# Designing a minibinder against diguanylate cyclase

The target is a diguanylate cyclase, possibly a single domain of the enzyme. Its site spans helices, strands and loops, mixing nonpolar and charged side chains.

Target sequence: MPRDIDALTQLYTAAYIEEDLADEMSRARRFGRDLGLLLLEPIIPDTLRLDMNYPVLKRLAQTCRHCTRQVDDGVRLANQILLVLPETSAEGIETIAGKIANSFEECTFTHSNTGQTFVGRFHDARVVFPNEIEDAHQLVDMLKAQLNQSKNASKG

Starting binder, with 69 residues and three helices: NEELREEFEAMLEDLVFYGWAFERYENGGDDDEFLPYRFTDEEVREYMSEENMRRFFRQFREALERLLQ

Computed backbone of the complex, before any changes:
Amino acid sequence: MPRDIDALTQLYTAAYIEEDLADEMSRARRFGRDLGLLLLEPIIPDTLRLDMNYPVLKRLAQTCRHCTRQVDDGVRLANQILLVLPETSAEGIETIAGKIANSFEECTFTHSNTGQTFVGRFHDARVVFPNEIEDAHQLVDMLKAQLNQSKNASKG
Amino acid sequence: NEELREEFEAMLEDLVFYGWAFERYENGGDDDEFLPYRFTDEEVREYMSEENMRRFFRQFREALERLLQ
Repeated sequence: MPRDIDALTQLYTAAYIEEDLADEMSRARRFGRDLGLLLLEPIIPDTLRLDMNYPVLKRLAQTCRHCTRQVDDGVRLANQILLVLPETSAEGIETIAGKIANSFEECTFTHSNTGQTFVGRFHDARVVFPNEIEDAHQLVDMLKAQLNQSKNASKG
Repeated sequence: NEELREEFEAMLEDLVFYGWAFERYENGGDDDEFLPYRFTDEEVREYMSEENMRRFFRQFREALERLLQ
């Protein structure tokens, strides 16, 4: 299974969505099992994004890896992480998201040039695969839309 | 559109971060005070391995080609 691995995070690349996610969706539908999806985006002070985006994303990826099962897959999508969680209900997603949040909040990041610090936090979106969605990209787009709504609500 | 811009910015940030890793590798830590991120020796060795360098630049090229379509 020579899936491509992102050089910086060691998560799967976005190529996962087209073939591997579609296979997980098909398997979940065929066997009537839940497929959990969790999309995470780190919160980084706007003035520090250019300098700190990757170090923070890398640490979140490491945290995700420690908090998930061997059967779970992590995928890097630009500045986001998608977790694909076979046989995982809405309650299971909530538990995993909470575990990641608790562990990531223990991380303090320091921007060396300014001395500014911030704590590891993220926005997230959670979905149990709805059977009516046929296309993997459509499913990911739904998650991205939910994430954006969460981000906008936190600003207001 | 906004999705393309976000992908492009992520590619640039990856390239910048990889450049910091290279600088750290070249200088052996002497100039860490000028970098916004403090690398461990293990991280630098991993990033600057031939295998990882080939993977990074292949993935960067592929991402750029997608954006140009």

Every structure and binding outcome here is computed rather than measured. Residues belong to the binder unless identified as the target's.

## Design 1

Tyr47 lies against target Leu8 and Lys58, and Arg55 against target Ile5 and Ala7. Should methionine in place of Tyr47, with phenylalanine in place of Arg55, make binding worse than at the start?

Yes, it is predicted to be worse. No reliable pose emerges, and neither mutation can be singled out.

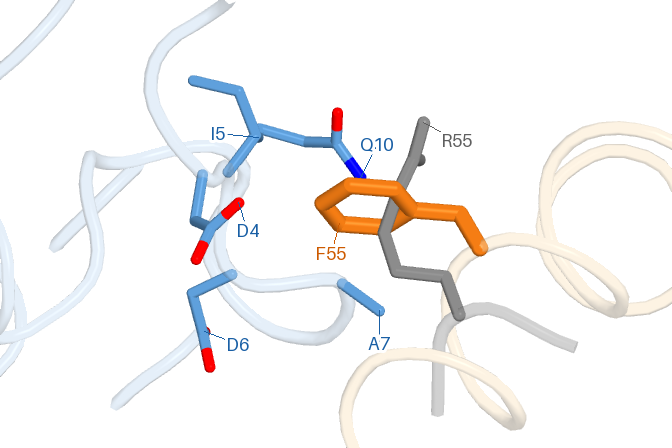
Phenylalanine (new, orange) in place of Arg55 (old, gray), near target Ile5 and Ala7 (blue). Each close-up shows one of several predicted models, with close polar atoms joined by dashes; the description keeps to bonds found in a majority of the models.

## Design 2

Glu13 hydrogen-bonds to target Asn53, Trp20 and Pro36 touch target Asp51, and Phe34 grazes target Asn113. Are aspartates in place of Glu13 and Phe34, arginine in place of Trp20 and leucine in place of Pro36 together affinity-enhancing, affinity-reducing or neutral?

Affinity-reducing, by prediction. The binder's placement is too uncertain to show why.

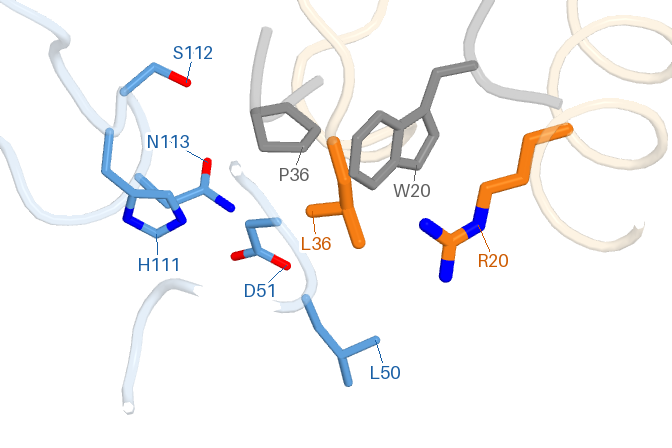
Leucine in place of Pro36 and arginine in place of Trp20, near target Asp51 and Ser112.

## Design 3

Gln59, in helix 3, hydrogen-bonds to target Asp4 and the backbone of target Ile5 and Ala7. Does proline in its place push affinity up or down?

Down, in the prediction, with no dependable pose. Proline cannot make these bonds and probably disturbs the helix. The starting binder remains the running best.

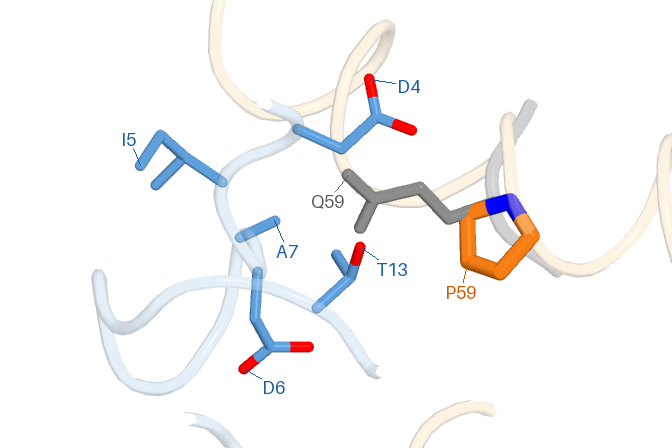
Proline in place of Gln59, near target Asp4, Ile5 and Ala7.

## Design 4

Leu35, in the loop after helix 1, only brushes target Ser112 and Asn113. Is a variant with alanine in its place going to bind worse?

No, it is expected to bind better and becomes the running best. Ala35 brushes the same residues. Elsewhere, Glu7 now touches target Ala78 and hydrogen-bonds to its backbone, while Phe17 takes over from Trp20 against target Asp51. A smaller side chain may let the binder settle differently.

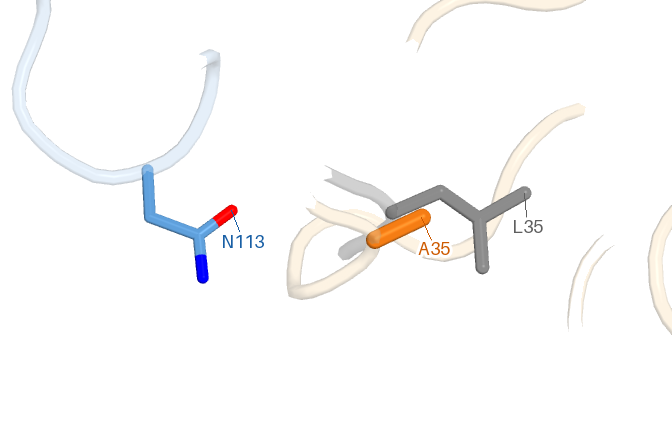
Alanine in place of Leu35, near target Asn113.

## Design 5

Phe17 touches target Asp51, Tyr54 and Pro55, and Tyr47 now meets target Tyr54 and Lys58. Gln59 hydrogen-bonds to target Asp4 and Ile5, while Leu67 has no lasting contact. Would valine in place of Phe17, leucine in place of Tyr47, asparagine in place of Gln59 and tyrosine in place of Leu67 strengthen the grip?

Yes, predicted binding strengthens, and all four carry forward. Val17 and Leu47 both reach target Leu8, with Val17 also against target Tyr54. Asn59 keeps only the bond to target Ile5's backbone, and Tyr67 finds no steady partner.

Elsewhere, Glu7, Tyr18 and Tyr37 gain contacts with target Ala14, Leu8 and Tyr54 respectively, while Arg58 loses its salt bridge to target Asp4. Compact nonpolar side chains may fit better around target Leu8, though no mutation is tested alone.

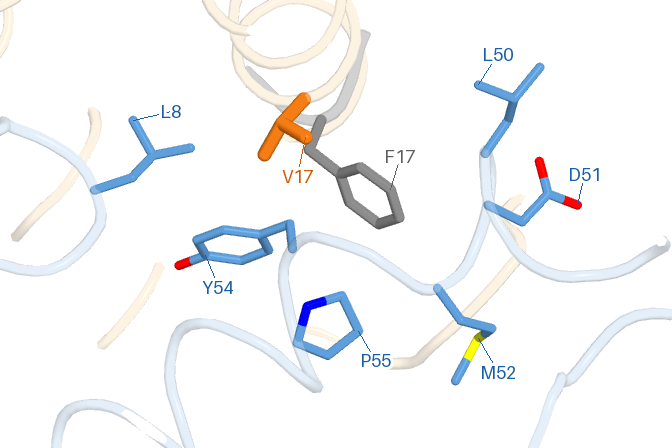
Valine in place of Phe17, near target Leu8, Asp51, Tyr54 and Pro55.

## Design 6

Ala10 rests on target Ala78, Glu33 grazes target Asn113, Tyr37 lies against target Tyr54 and Pro55, and Glu46 pairs with target Lys58. Do phenylalanine in place of Ala10, glutamate in place of Tyr37 and serines in place of Glu33 and Glu46 favor binding or disfavor it?

They strongly disfavor modelled binding, leaving no trustworthy pose. Crowding at position 10, lost aromatic packing and a missing salt bridge are all possible causes.

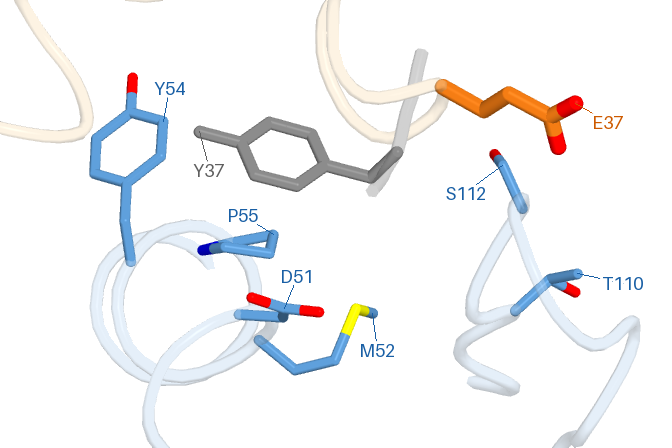
Glutamate in place of Tyr37, overlaid on the earlier pose near target Tyr54 and Pro55.

## Design 7

Ala35 skims target Ser112 and Asn113, and Leu47 touches target Leu8. Should leucine in place of Ala35, with tyrosine in place of Leu47, give weaker binding than the running best?

Yes, predicted binding is far weaker, and the pose is unresolved. Both mutations restore bulkier starting residues, which may fit the adjusted interface poorly.

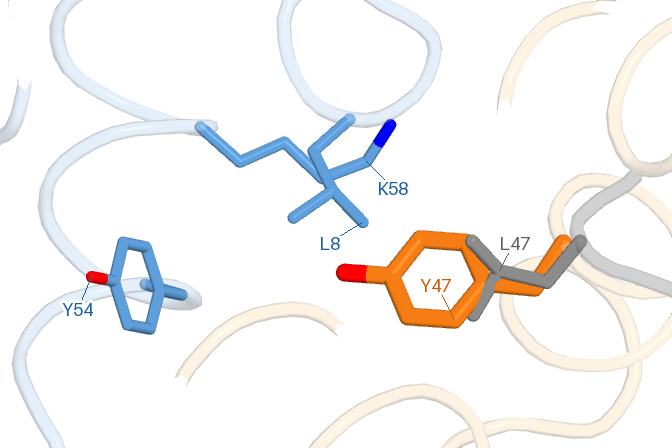
Tyrosine in place of Leu47, near target Leu8, Tyr54 and Lys58.

## Design 8

Tyr18, in helix 1, leans on target Leu8. Does tryptophan in its place count as affinity-enhancing, affinity-reducing or neutral?

Strongly affinity-reducing, as computed. The larger double ring may not fit beside target Leu8, although no reliable structure confirms this.

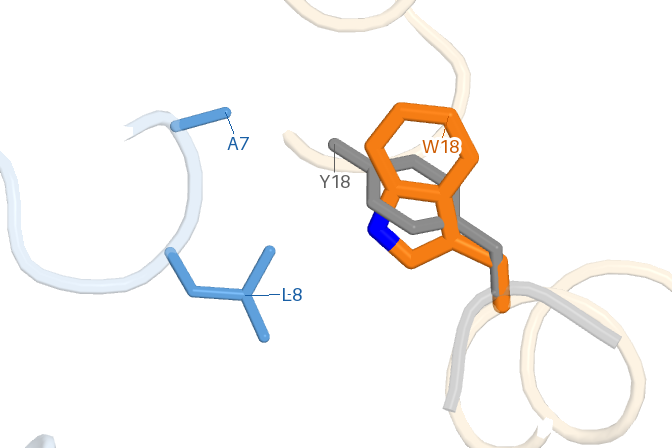
Tryptophan in place of Tyr18, overlaid on the earlier pose near target Ala7 and Leu8.

## Design 9

Glu6 lightly contacts target Ala78 and Lys144, while Tyr37 sits against target Tyr54 and Pro55. Which way do valine in place of Glu6 and leucine in place of Tyr37 push affinity?

Sharply down, by prediction, with the new contacts uncertain. As in design 6, losing Tyr37's broad ring may matter, but neither design isolates it.

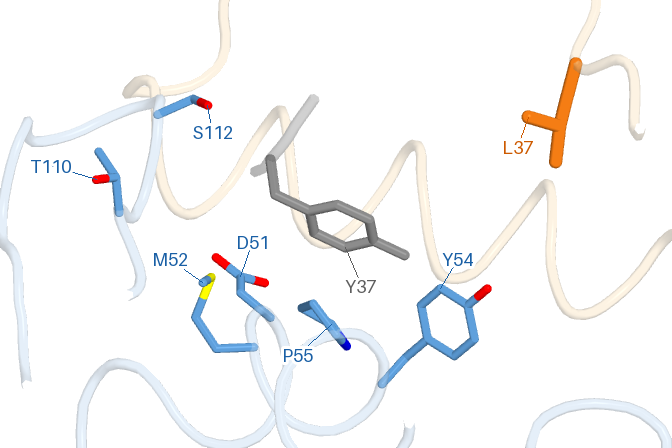
Leucine in place of Tyr37, overlaid on the earlier pose near target Tyr54 and Pro55.

## Design 10

Pro36 touches target Asp51 and shares a backbone hydrogen bond with target Ser112. Is histidine in its place going to make binding worse?

Yes, much worse in the prediction, which finds no convincing pose. Proline's rigid ring may hold the loop in shape for these contacts.

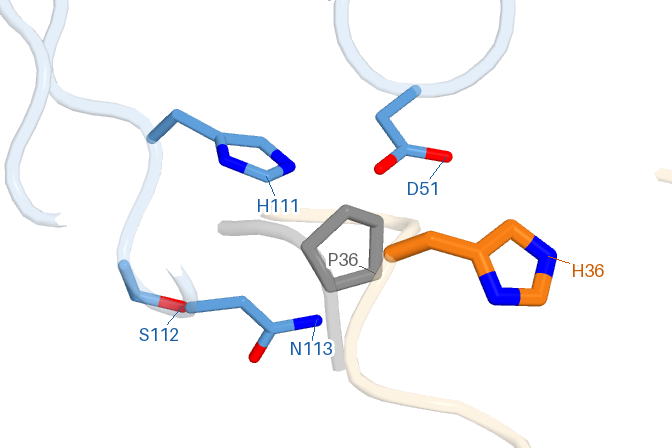
Histidine in place of Pro36, near target Asp51 and Ser112.

## Design 11

In helix 2, Glu46 forms a salt bridge with target Lys58, and Leu47 meets target Leu8. Would threonine in place of Glu46 and valine in place of Leu47 tighten the grip?

No, the modelled grip weakens greatly, and the placement is unclear. Threonine lacks the charge, valine has less reach, and both suit helices less well, any of which could contribute.

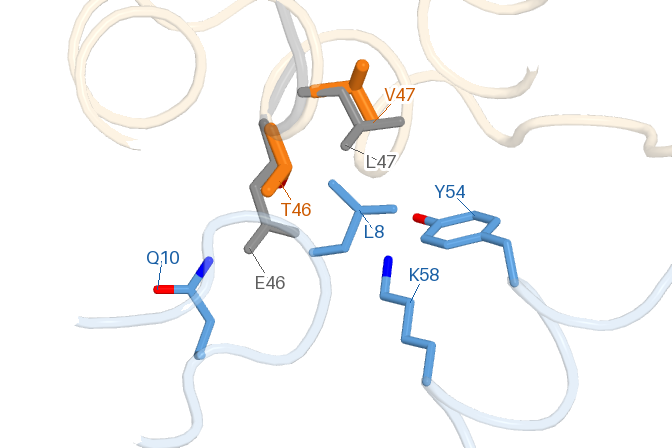
Valine in place of Leu47 and threonine in place of Glu46, overlaid on the earlier pose near target Leu8 and Lys58.

## Design 12

Ala35 brushes target Ser112 and Asn113, and Phe56, in helix 3, rests on target Ala7. Do isoleucine in place of Ala35 and methionine in place of Phe56 favor binding or disfavor it?

They are predicted to disfavor it heavily. Ile35 just reaches target Asn113, and Met56 only grazes target Ala7. Val17 loses target Leu8, although Glu43 gains contact with target Lys58. Added loop bulk or looser nonpolar packing could be responsible.

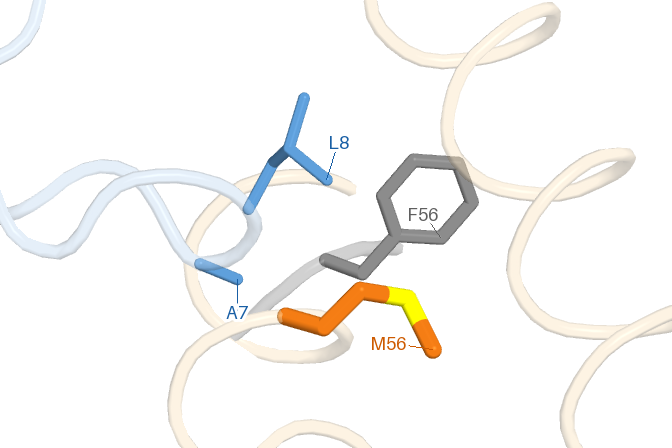
Methionine in place of Phe56, near target Ala7 and Leu8.

## Design 13

In helix 3, Asn52 touches target Ala7, and Arg66 skims target Ala15. Taken together, are glutamine in place of Asn52 and isoleucine in place of Arg66 affinity-enhancing, affinity-reducing or neutral?

Strongly affinity-reducing, by computation. Glutamine may be too long beside target Ala7, but without a dependable pose the cause stays open.

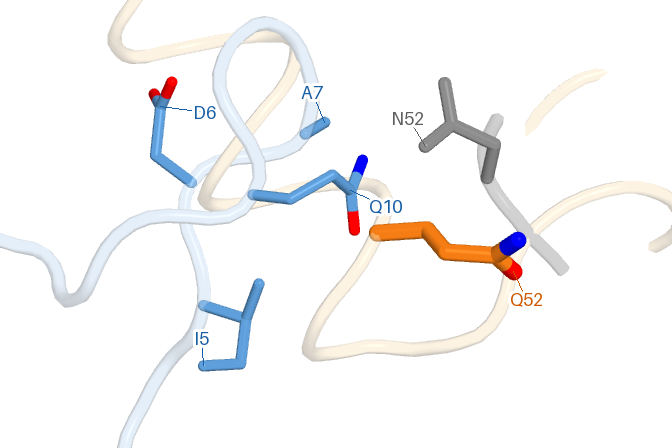
Glutamine in place of Asn52, overlaid on the earlier pose near target Ala7 and Gln10.

## Design 14

In helix 1, Glu3 sits near the like-charged target Asp141, and Glu26 has no steady target partner. Do phenylalanine in place of Glu3 and leucine in place of Glu26 push affinity up or down?

Up, by a large predicted margin, and both join the running best. Phe3 nestles among target Ala14, Ile17, Leu77, His137 and Lys144, while Leu26 makes no lasting contact. Pro36 adds a hydrogen bond to target Ser112, Phe39 reaches target Tyr54, and Glu7 loses its packing against target Ala78.

Trading charge repulsion for a ring in a largely nonpolar pocket is the likely reason, though Leu26 may contribute.

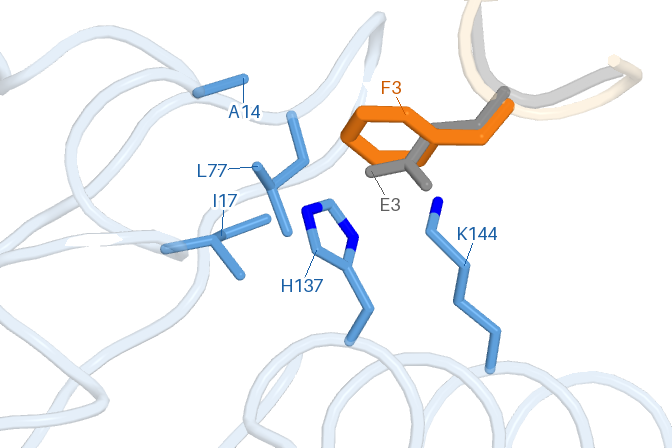
Phenylalanine in place of Glu3, near target Ala14, Ile17, Leu77, His137 and Lys144.

## Design 15

Phe3 occupies that pocket, and Glu13 pairs with target Arg49 and touches target Leu50. Val17 meets target Leu8 and Tyr54, and Arg38 grazes target Ser112. Is binding going to be worse with valine in place of Phe3, glutamine in place of Glu13, threonine in place of Val17 and glycine in place of Arg38?

Yes, it is expected to be far worse. Val3 has no steady contact, Gln13 and Thr17 lie against target Tyr54, and Gly38 skims target Asp51, Met52 and Pro55. Glu7 loses target Leu77 and Ala78, while Asp14 trades target Leu8 for hydrogen bonds to target Tyr54. Helix 1 seems to shift, perhaps because valine cannot fill the pocket.

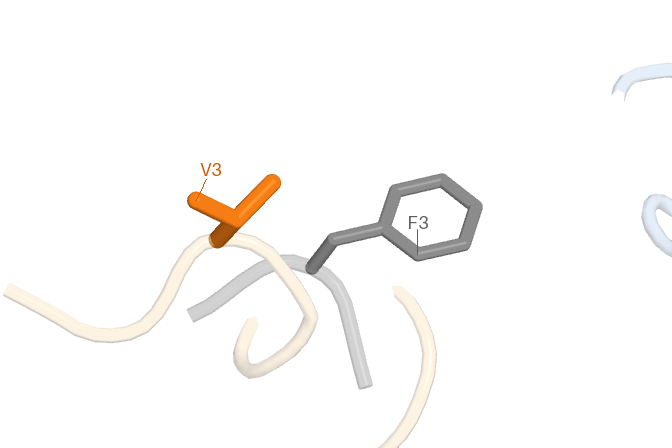
Valine in place of Phe3, with the earlier binder overlaid on the new pose.

## Design 16

Glu13 touches target Leu50 and forms a salt bridge with target Arg49, and Glu43 forms another with target Lys58. Would glutamine in place of Glu13 and aspartate in place of Glu43 strengthen the grip?

No, the predicted grip weakens. Gln13 only brushes target Leu50, Asn53 and Asn79, and Asp43 grazes target Tyr54 and Lys58. Both salt bridges disappear, as does one between Glu6 and target Lys144. Glutamine's missing charge and aspartate's shorter reach are plausible causes.

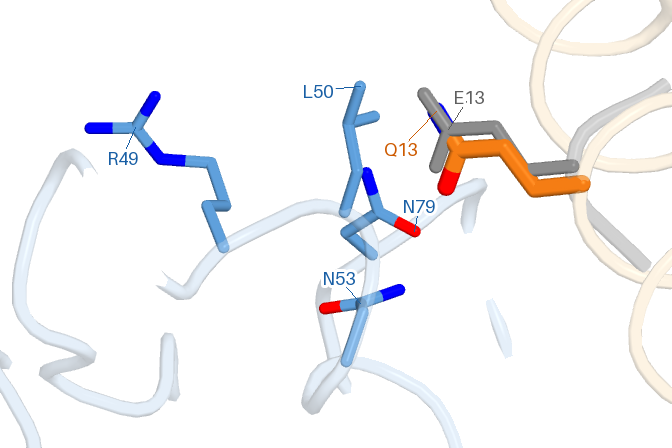
Glutamine in place of Glu13, near target Arg49, Leu50, Asn53 and Asn79.

## What does this target want from a binder?

Design 14 is the overall best, with a confidently modelled interface and far better predicted binding than the start. It carries Phe3, Val17, Leu26, Ala35, Leu47, Asn59 and Tyr67.

Final sequence: NEFLREEFEAMLEDLVVYGWAFERYLNGGDDDEFAPYRFTDEEVRELMSEENMRRFFRNFREALERYLQ

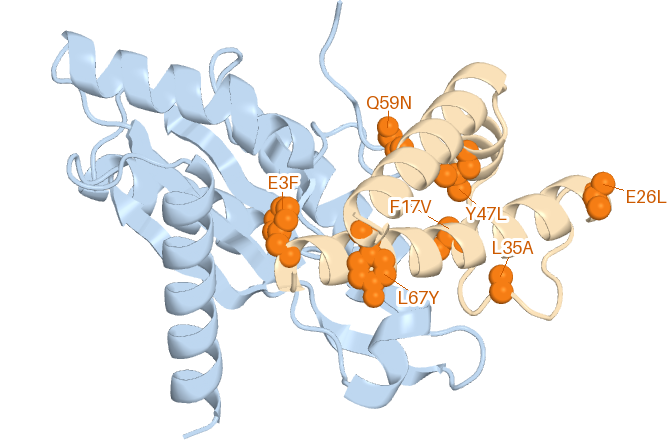
The final complex, with the target pale blue, the binder pale orange and side chains that differ from the start as orange spheres.

The predictions favor a large nonpolar ring at position 3, beside target Ile17 and Leu77, and compact nonpolar Val17 and Leu47 against target Leu8 and Tyr54. Tyr18 and Phe56 extend that packing over target Leu8 and Ala7. In the loop, they favor a small residue at 35, proline at 36 and probably an aromatic ring at 37.

Polar contacts complete the modelled interface. Glu6, Glu13 and Asp14 pair with target Lys144, Arg49 and Arg76 respectively, and Glu43 and Glu46 with target Lys58. Asn52 and Asn59 hydrogen-bond to the backbone of target Ala7 and Ile5.

Single mutations argue against tryptophan at 18, leucine at 35, histidine at 36 and proline at 59. Less directly, the predictions also discourage shrinking Phe3, replacing Tyr37, and neutralizing or shortening the glutamates that form salt bridges.